Q: What is the target, given these two chains?
Target sequence: MLDPTASRRSRVGVIIIREMVGTSPRSWSDAARQAVATASKTVRNIRTIEVVKSTARIEDGEIVEYQVELKIGFEYEG
Starting binder sequence: MKFKVKGAEVEILKIEAREDPDEKYPYSFSMRYTITNKKGKSKTYNDTAYKRDEDEEEAFSLLSEAIFDQVIKDAEEAAR

This is the structural model for those sequences.
């Protein structure tokens, strides 16, 4: 029987990028962490994230909310 | 286009098949869609599928299939 890697085309190369927004009162890294945690409840094979934009809401001279716009990459499993 | 999956309503807002031969992944298929559950709660998704090593005909067929499969999975989850 041939090595499973001889059939690499059937599993290779389809990646789905999901655009998401994460928020946190603590930091941009926590905002990203929360978005990934939320996505993981419905997607099991997350491989990458890319931060597209980080912003913050300010009140009275203080950052009160950190916001990240993310592209979360996961492998499609047919 | 609208359809239902186990009581959740899917509305497809935009579909885009794109070719950019100068990119690492030259063929992509994107979809923006909204899923509304029976309680009226809605969520909007923006998903893009890509694969580098397919010719144009097979690439878009595979990519659209992957995106539609993900739409069904998301709608089933929302319906729970």
């Amino acid at each position: 029987m041939l090595d499973p890697t001889a059939s690499r085309r059937s599993r290779v190369g389809v990646i789905i990028i999901r655009e998401m927004v994460g928020t946190s009162p603590r930091s941009w890294s926590d905002a990203a962490r929360q978005a990934v945690a939320t996505a993981s409840k419905t997607v099991r094979n997350i491989r990458t994230i890319e931060v597209v934009k980080s912003t913050a809401r300010i009140e009275d001279g203080e950052i009160v909310e950190y916001q990240v716009e993310l592209k979360i990459g996961f492998e499609y499993e047919g | 286009m609208k359809f239902k999956v186990k009581g959740a309503e899917v509305e497809i807002l935009k579909i885009e098949a794109r070719e950019d031969p100068d990119e690492k992944y030259p063929y992509s298929f994107s979809m923006r869609y909204t899923i509304t559950n029976k309680k009226g709660k809605s969520k909007t998704y923006n998903d893009t599928a890509y694969k580098r090593d397919e010719d144009e005909e097979e690439a878009f067929s595979l990519l659209s299939e992957a995106i539609f499969d993900q739409v069904i999975k998301d709608a089933e989850e929302a319906a729970r």

A: It is a bacterial dodecin domain-containing protein; dodecins are small proteins known for assembling into twelve-subunit shells that bind flavins. The binder is an 80-residue minibinder. Everything said here about structure, contacts and better or worse binding is computed, and no measurement has confirmed it.

Q: Where does the binder sit?

A: Its strand 4 pairs backbone to backbone with the target strand running from Val14 to Glu19, a greasy stretch of isoleucines ending in Arg18 and Glu19. Its helix 1 lies over the target's Phe74 and Tyr76 and reaches the helix residues Lys41 and Thr42. Basic residues, Arg18 above all, give the site much of its charge.

Q: The first step combines p.Asn46Asp on strand 4 with p.Ala66Glu and p.Glu77Asp on helix 1. Asn46 bonds through its backbone to target Glu19 and packs against it, Ala66 packs on Tyr76, and Glu77 packs on Thr42. Is the variant predicted to show enhanced affinity over the best design so far?

A: No, predicted affinity is greatly diminished, and the starting design stays the best. The model gives no pose reliable enough to read new contacts from. An acidic Asp46 beside acidic Glu19 may contribute, but the three substitutions are not separated.

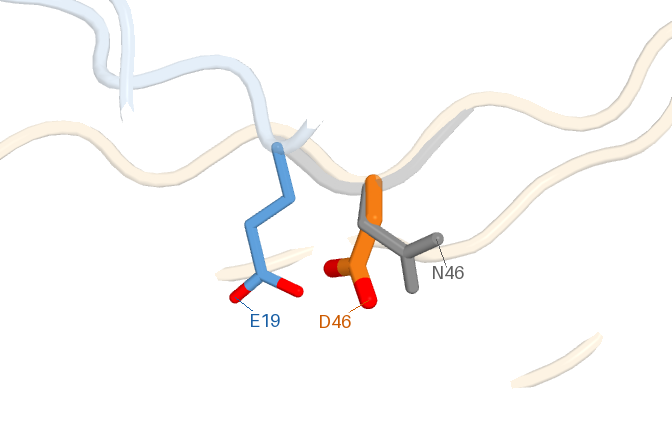
Close-up of p.Asn46Asp laid onto the earlier design's pose, with the old side chain gray, the new one orange and the target's Glu19 blue. In every panel, a dashed line is a polar contact in that particular model; some don't hold up in repeat predictions, and the text doesn't count them.

Q: Next come p.Tyr25Arg, in a loop with no steady target contact, and p.Glu65Lys, on helix 1, where Glu65 only grazes Tyr76. Do they improve predicted complementarity with the target?

A: Yes, binding is predicted to improve, and both are carried forward. Lys65 now hydrogen-bonds to Tyr76, while Arg25 still finds no steady partner. Tyr50 loses its packing on Ile15. The new hydrogen bond is the likeliest reason, though Arg25 arrives with it.

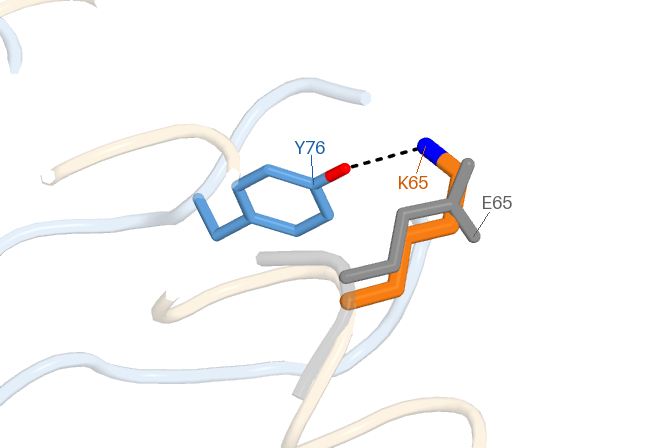
Close-up of p.Glu65Lys beside the target's Tyr76.

Q: Now p.Tyr45Val and p.Thr48Val on strand 4, with p.Ala66Gly on helix 1. Tyr45 packs on Arg18, Thr48 bonds through its backbone to Ile17, and Ala66 packs on Tyr76. Do these substitutions reduce predicted binding?

A: Yes, they are predicted to reduce it, so none is kept. Val45 still packs on Arg18 and the backbone bond at 48 holds, but Gly66 merely brushes Ile16 and Tyr76. Gln70 and Asp74 gain hydrogen bonds at Thr42, while Gln70 loses its packing on Ile16. Smaller side chains at 45 and 66 probably cover less of the target.

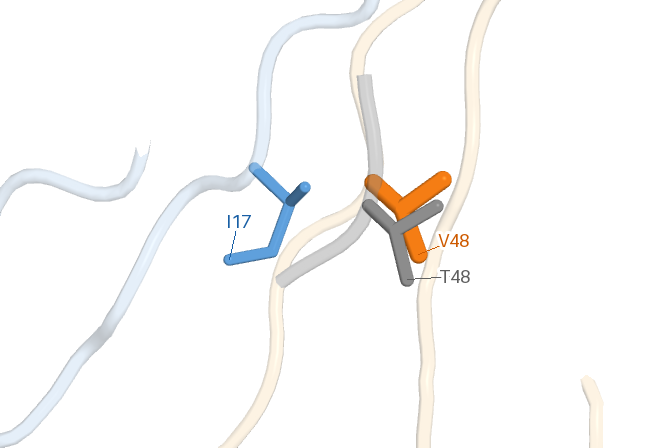
Close-up of p.Thr48Val beside the target's Ile17.

Q: This step stays on helix 1: p.Lys65Arg, p.Asp69Thr and p.Gln70Asn. Lys65 hydrogen-bonds to Tyr76, Asp69 bonds to and packs on the same tyrosine, and Gln70 packs on Ile16 and Phe74. Is affinity predicted to exceed that of the best design so far?

A: No, it is predicted to be diminished, and the best design stands. Thr69 and Asn70 keep the listed contacts, but Arg65 only skims Tyr76. The lost hydrogen bond is the visible difference, so it is a plausible cause, not a proven one.

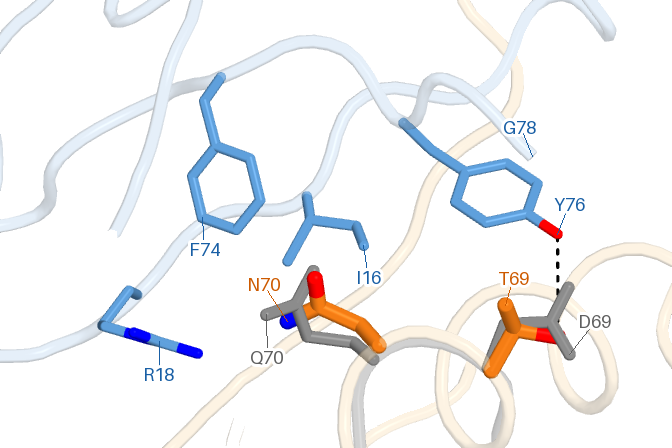
Close-up of p.Gln70Asn and p.Asp69Thr near the target's Ile16, Phe74 and Tyr76.

Q: Consider p.Tyr50Lys and p.Lys51Asp on strand 4 with p.Gln70Glu on helix 1. Tyr50 bonds through its backbone to Ile15 and packs on Ile17, Lys51 grazes Gly13 and Val14, and Gln70 packs on Ile16 and Phe74. Is the fit to the target predicted to improve?

A: No, binding is predicted to worsen greatly, and nothing carries over. The listed contacts are all retained, so they do not explain the size of the drop. One possible factor is a charged Lys50 replacing an aromatic ring against greasy Ile17.

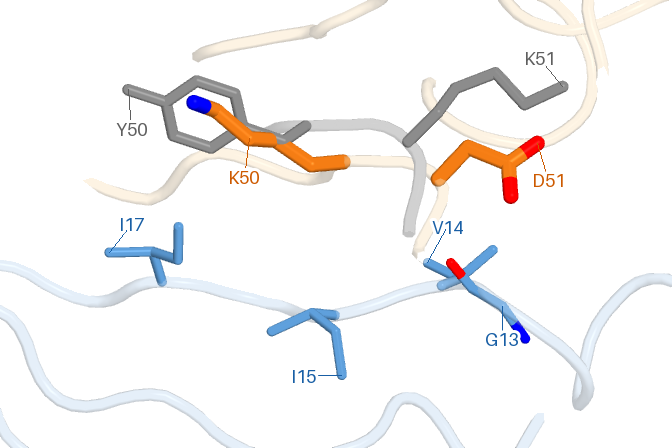
Close-up of p.Tyr50Lys and p.Lys51Asp near the target's Gly13, Val14, Ile15 and Ile17.

Q: Then p.Tyr45Phe on strand 4, with p.Lys73Arg and p.Glu77Tyr on helix 1. Tyr45 packs on Arg18, Lys73 barely meets the target's own Glu77, and the binder's Glu77 packs on Thr42. Is binding predicted to fall?

A: No, it is predicted to rise, and all three substitutions join the best design. Phe45 keeps its packing on Arg18. Arg73 packs on Thr42 and Arg44, despite like charge near Arg44, and Tyr77 covers Lys41 and Thr42. Gln70 trades its packing on Ile16 for a side-chain hydrogen bond to the backbone of Thr42, which Asp74 also bonds and packs against. Larger side chains at 73 and 77 probably help by covering more of the target's helix end.

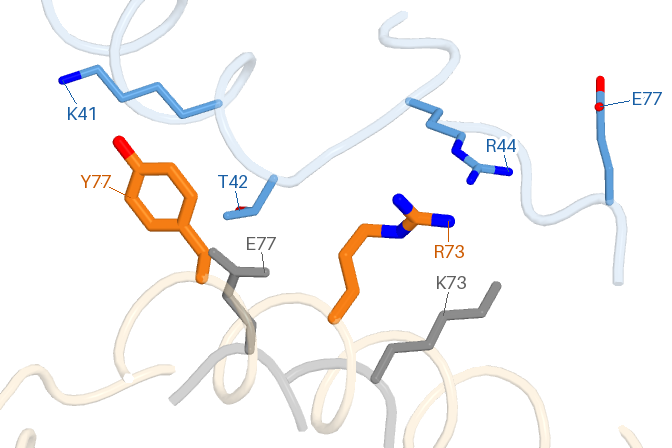
Close-up of p.Lys73Arg and p.Glu77Tyr near the target's Lys41, Thr42, Arg44 and Glu77.

Q: On helix 1 again, p.Leu62Glu joins p.Arg73Lys. Leu62 packs on Val14; Arg73 packs on Thr42 and Arg44. Does the pair show enhanced predicted affinity?

A: No, predicted affinity is diminished, and Leu62 and Arg73 remain. Glu62 still packs on Val14, but Lys73 falls back to grazing the target's Glu77. Gln70 and Asp74 lose their Thr42 contacts, and Gln70 returns to Ile16. The smaller reach of Lys73 is a likely contributor, though Glu62 is not ruled out.

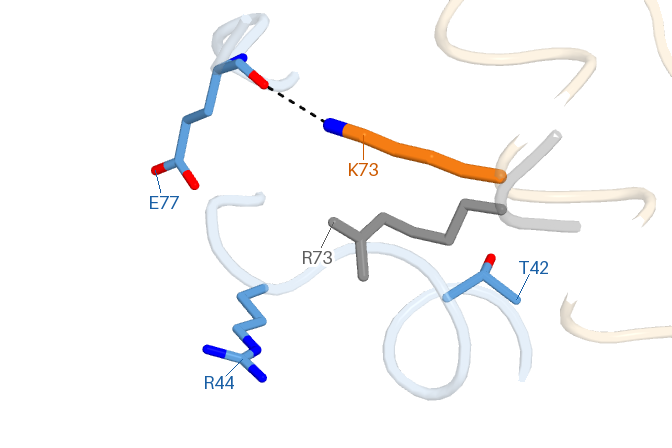
Close-up of p.Arg73Lys near the target's Thr42, Arg44 and Glu77.

Q: Try p.Asp47Tyr and p.Ala49Leu on strand 4 with p.Gln70Leu on helix 1. Asp47 forms a salt bridge with Arg18 and also packs on Ile16, Ala49 touches the strand lightly, and Gln70 bonds to the backbone of Thr42 and packs on Phe74. Is complementarity predicted to improve?

A: No, binding is predicted to worsen greatly, and the best design is unchanged. Tyr47, Leu49 and Leu70 all pack on Ile16, but the salt bridge and the Thr42 bond are gone. So are Tyr33's bond to Arg18, Lys65's bond to Tyr76 and Ile67's packing on Ile16. The added greasy contact apparently does not repay the lost polar pairing.

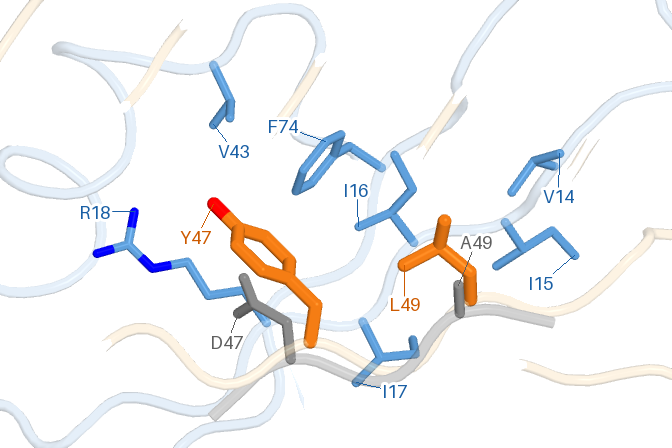
Close-up of p.Asp47Tyr and p.Ala49Leu near the target's Val14, Ile16 and Arg18.

Q: Here the set is p.Asp47Glu and p.Thr48Leu on strand 4 and p.Asp74Asn on helix 1. Asp47 and Asp74 both form salt bridges with Arg18, Asp74 also bonds to and packs on Thr42, and Thr48 makes its backbone bond to Ile17. Is binding predicted to drop?

A: Yes, it is predicted to drop, and the set is not adopted. Glu47 keeps the salt bridge but loses Ile16, and Leu48 keeps the backbone bond. Asn74 only hydrogen-bonds to Arg18 and leaves Thr42. Tyr33 and Gln70 lose their hydrogen bonds, and Ile67 gives up Ile16 as Gln70 takes it up. Neutral Asn74 cannot pair charge with Arg18, which may matter most.

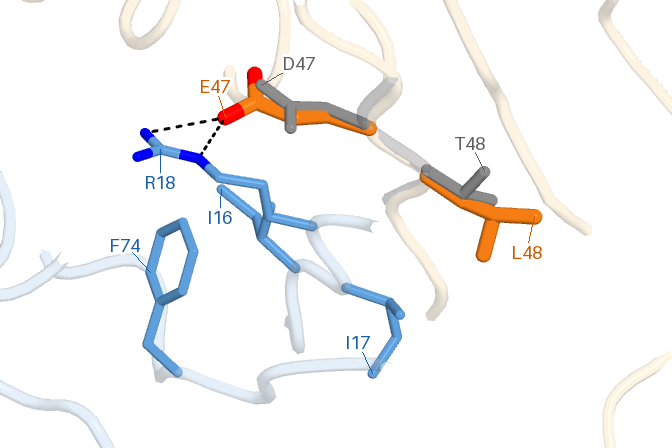
Close-up of p.Asp47Glu and p.Thr48Leu near the target's Ile16, Ile17 and Arg18.

Q: Two strand 4 neighbours change together: p.Asp47Trp and p.Thr48Met. Asp47 still pairs with Arg18 and packs on Ile16, and Thr48 still bonds to Ile17 through its backbone. Is this variant predicted to bind more tightly than the best design so far?

A: No, predicted affinity is greatly diminished, and Asp47 and Thr48 stay. The modelled pose is too uncertain to list new contacts. Trp47 has no charge to offer Arg18, a reasonable but partial explanation.

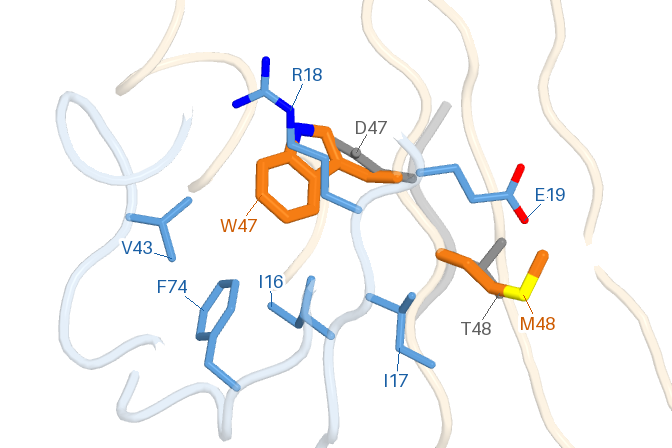
Close-up of p.Asp47Trp and p.Thr48Met near the target's Ile16, Ile17 and Arg18.

Q: Now p.Arg52Ile in a loop, with p.Leu63Lys and p.Lys65Arg on helix 1. Arg52 bonds through its backbone to Gly13, packs on Ile15 and forms a salt bridge with Glu75. Leu63 packs on Val14, and Lys65 bonds to Tyr76. Is the interface predicted to fit better?

A: No, binding is predicted to worsen, and the three are left out. Ile52 keeps the backbone bond and packs on Gly13, but loses Ile15 and the salt bridge. Lys63 has no steady contact, Arg65 again only skims Tyr76, and Asp74 loses its packing on Thr42. Uncharged Ile52 cannot pair with Glu75, one likely cost among several.

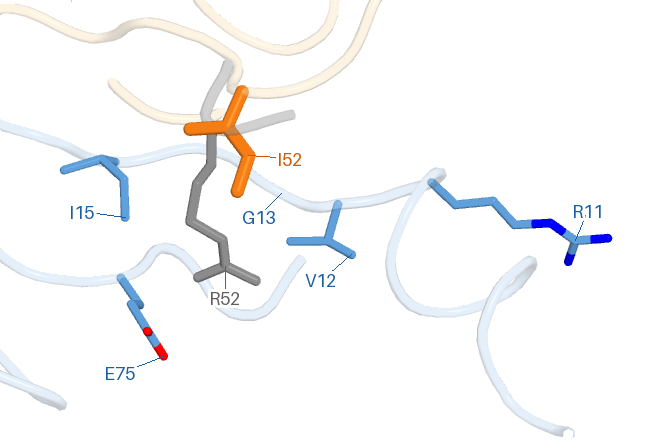
Close-up of p.Arg52Ile near the target's Gly13, Ile15 and Glu75.

Q: Take p.Lys51Ala on strand 4 with p.Leu62Glu and p.Val71Ala on helix 1. Lys51 sits near the like-charged Arg11, Leu62 packs on Val14, and Val71 has no steady contact. Do they reduce predicted binding?

A: No, they are predicted to increase it, and all three are carried forward. Ala51 lightly touches Val12 and Gly13, Glu62 packs on Val12, and Glu56 and Ala59 now pack there too. Ala71 remains without steady contact. Removing a positive charge near Arg11 probably helps, but the step does not isolate it.

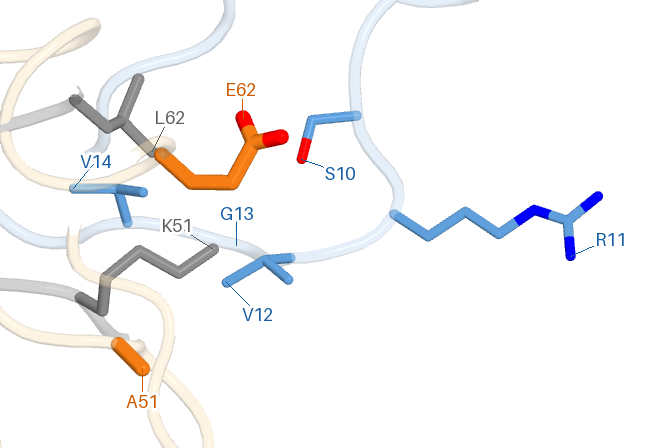
Close-up of p.Lys51Ala and p.Leu62Glu near the target's Arg11, Val12, Gly13 and Val14.

Q: Two loop substitutions, p.Glu56Val and p.Ala59Met, come with p.Arg73Ser on helix 1. Glu56 and Ala59 pack on Val12; Arg73 packs on Thr42 and Arg44. Is predicted affinity enhanced?

A: No, it is diminished in the prediction, and the originals stay. Met59 still packs on Val12, but Val56 and Ser73 have no steady contact, while Gln70 gains packing on Ile16. Ser73 is probably too short to replace arginine's coverage.

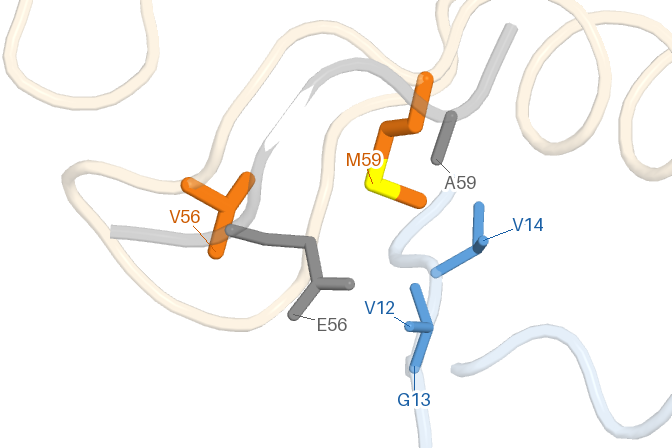
Close-up of p.Ala59Met and p.Glu56Val near the target's Val12, Gly13 and Val14.

Q: This step has p.Arg25His in a loop, p.Tyr33Leu on strand 3 and p.Glu62Asp on helix 1. Arg25 grazes Ile15, Tyr33 hydrogen-bonds to Arg18, and Glu62 packs on Val12. Is complementarity predicted to improve?

A: No, binding is predicted to worsen greatly, and none is kept. Asp62 still packs on Val12, but His25 and Leu33 have no steady contact. Glu56 and Ala59 leave Val12, and Ile67 leaves Ile16. Leucine's side chain cannot hydrogen-bond to Arg18, a likely part of the loss.

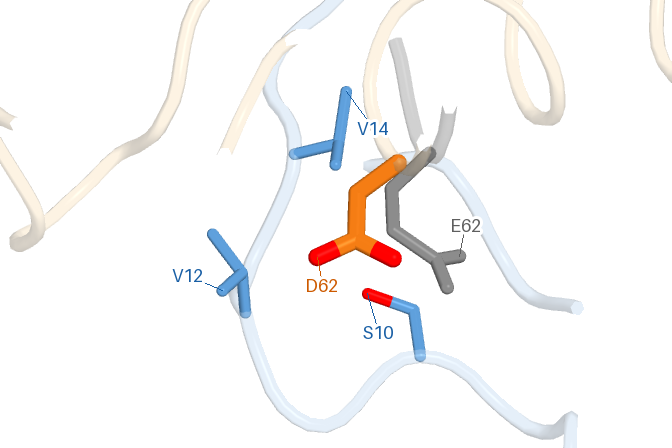
Close-up of p.Glu62Asp near the target's Ser10, Val12 and Val14.

Q: Helix 1 takes p.Ala66Val and p.Gln70Tyr. Ala66 packs on Val14 and Tyr76; Gln70 bonds to the backbone of Thr42 and packs on Phe74. Is binding predicted to suffer?

A: Yes, it is predicted to fall greatly, so Ala66 and Gln70 stay. Yet Val66 and Tyr70 touch more of the target, both reaching Ile16 and Tyr76. Elsewhere, Arg52 swaps its backbone bond to Gly13 and its packing on Ile15 for contacts with Ser10 and Val12, Glu62 packs on Arg11, and Asp47 loses Ile16. The added bulk may disturb the neighbouring fit; contact gains alone would suggest the opposite result.

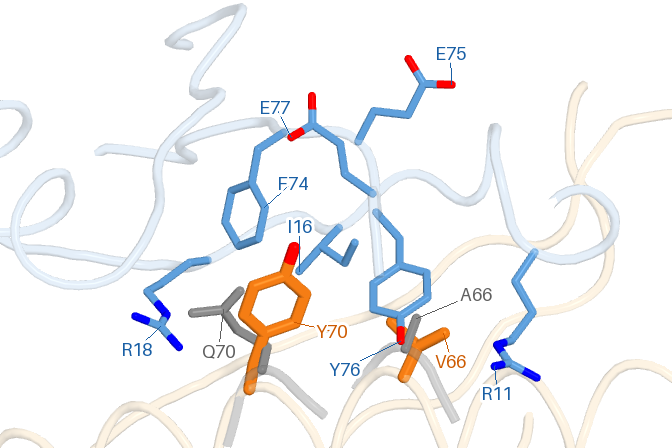
Close-up of p.Gln70Tyr and p.Ala66Val near the target's Arg11, Ile16, Phe74 and Tyr76.

Q: The next pair is p.Arg52Tyr in the loop and p.Ala66Ile on helix 1. Arg52 bonds through its backbone to Gly13 and packs on Gly13 and Ile15; Ala66 packs on Val14 and Tyr76. Does it show enhanced predicted affinity?

A: No, predicted affinity is greatly diminished, and the best design is retained. The modelled pose shifts. Ile66 packs on Arg11, Val14, Ile16 and Tyr76, and Gln70 gains Ile16, but Tyr52 has no steady contact. Tyr50 loses its backbone bond to Ile15, and Glu56 and Ala59 leave Val12. Bulk at 66 may be hard to accommodate, though Tyr52 could equally be responsible.

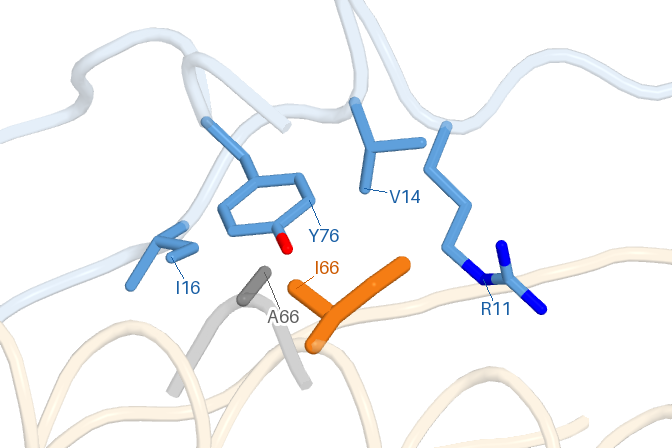
Close-up of p.Ala66Ile near the target's Arg11, Val14, Ile16 and Tyr76.

Q: Which design is the overall best?

A: It is the one that took up p.Lys51Ala, p.Leu62Glu and p.Val71Ala, on top of p.Tyr25Arg, p.Tyr45Phe, p.Glu65Lys, p.Lys73Arg and p.Glu77Tyr. It is predicted to bind far better than the start.
Final binder sequence: MKFKVKGAEVEILKIEAREDPDEKRPYSFSMRYTITNKKGKSKTFNDTAYARDEDEEEAFSELSKAIFDQAIRDAEYAAR

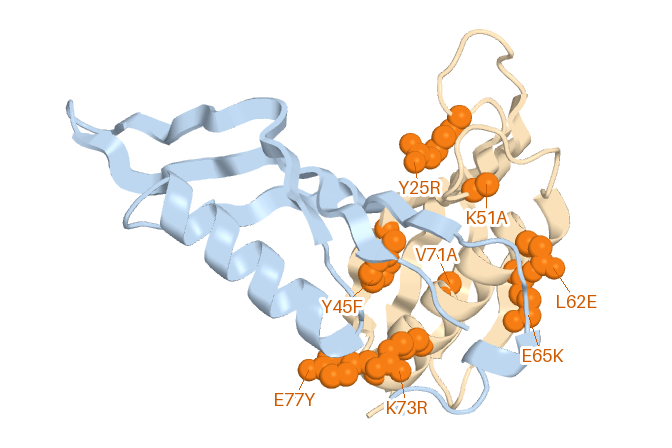
The whole final complex, target pale blue and binder pale orange, with side chains that differ from the start shown as orange spheres.

Q: What does this target want from a binder?

A: The predictions favor acidic side chains facing Arg18, with Asp at 47 and 74, and Tyr33 adding a hydrogen bond. Strand 4 should keep its backbone pairing with Ile15, Ile17 and Glu19, but pairing alone is not enough, since variants that retain it still score as weaker binders. On helix 1, the predictions favor Lys65 over Glu or Arg beside Tyr76, Gln70 at Thr42 and Phe74, and large side chains, Arg73 and Tyr77, over the target's helix end. Small Ala66 fits best so far: Gly, Val, Ile and Glu all appear in weaker variants. Near basic Arg11, Ala51 looks preferable to Lys, while Glu62 appears in both a weaker and a stronger set, so its own value is unclear. Arg52 is worth keeping in the loop. What to avoid is losing charge opposite Arg18, or adding bulk at 66 merely to gain contacts. Every substitution was tested in company, so these are leanings for single positions, not settled rules.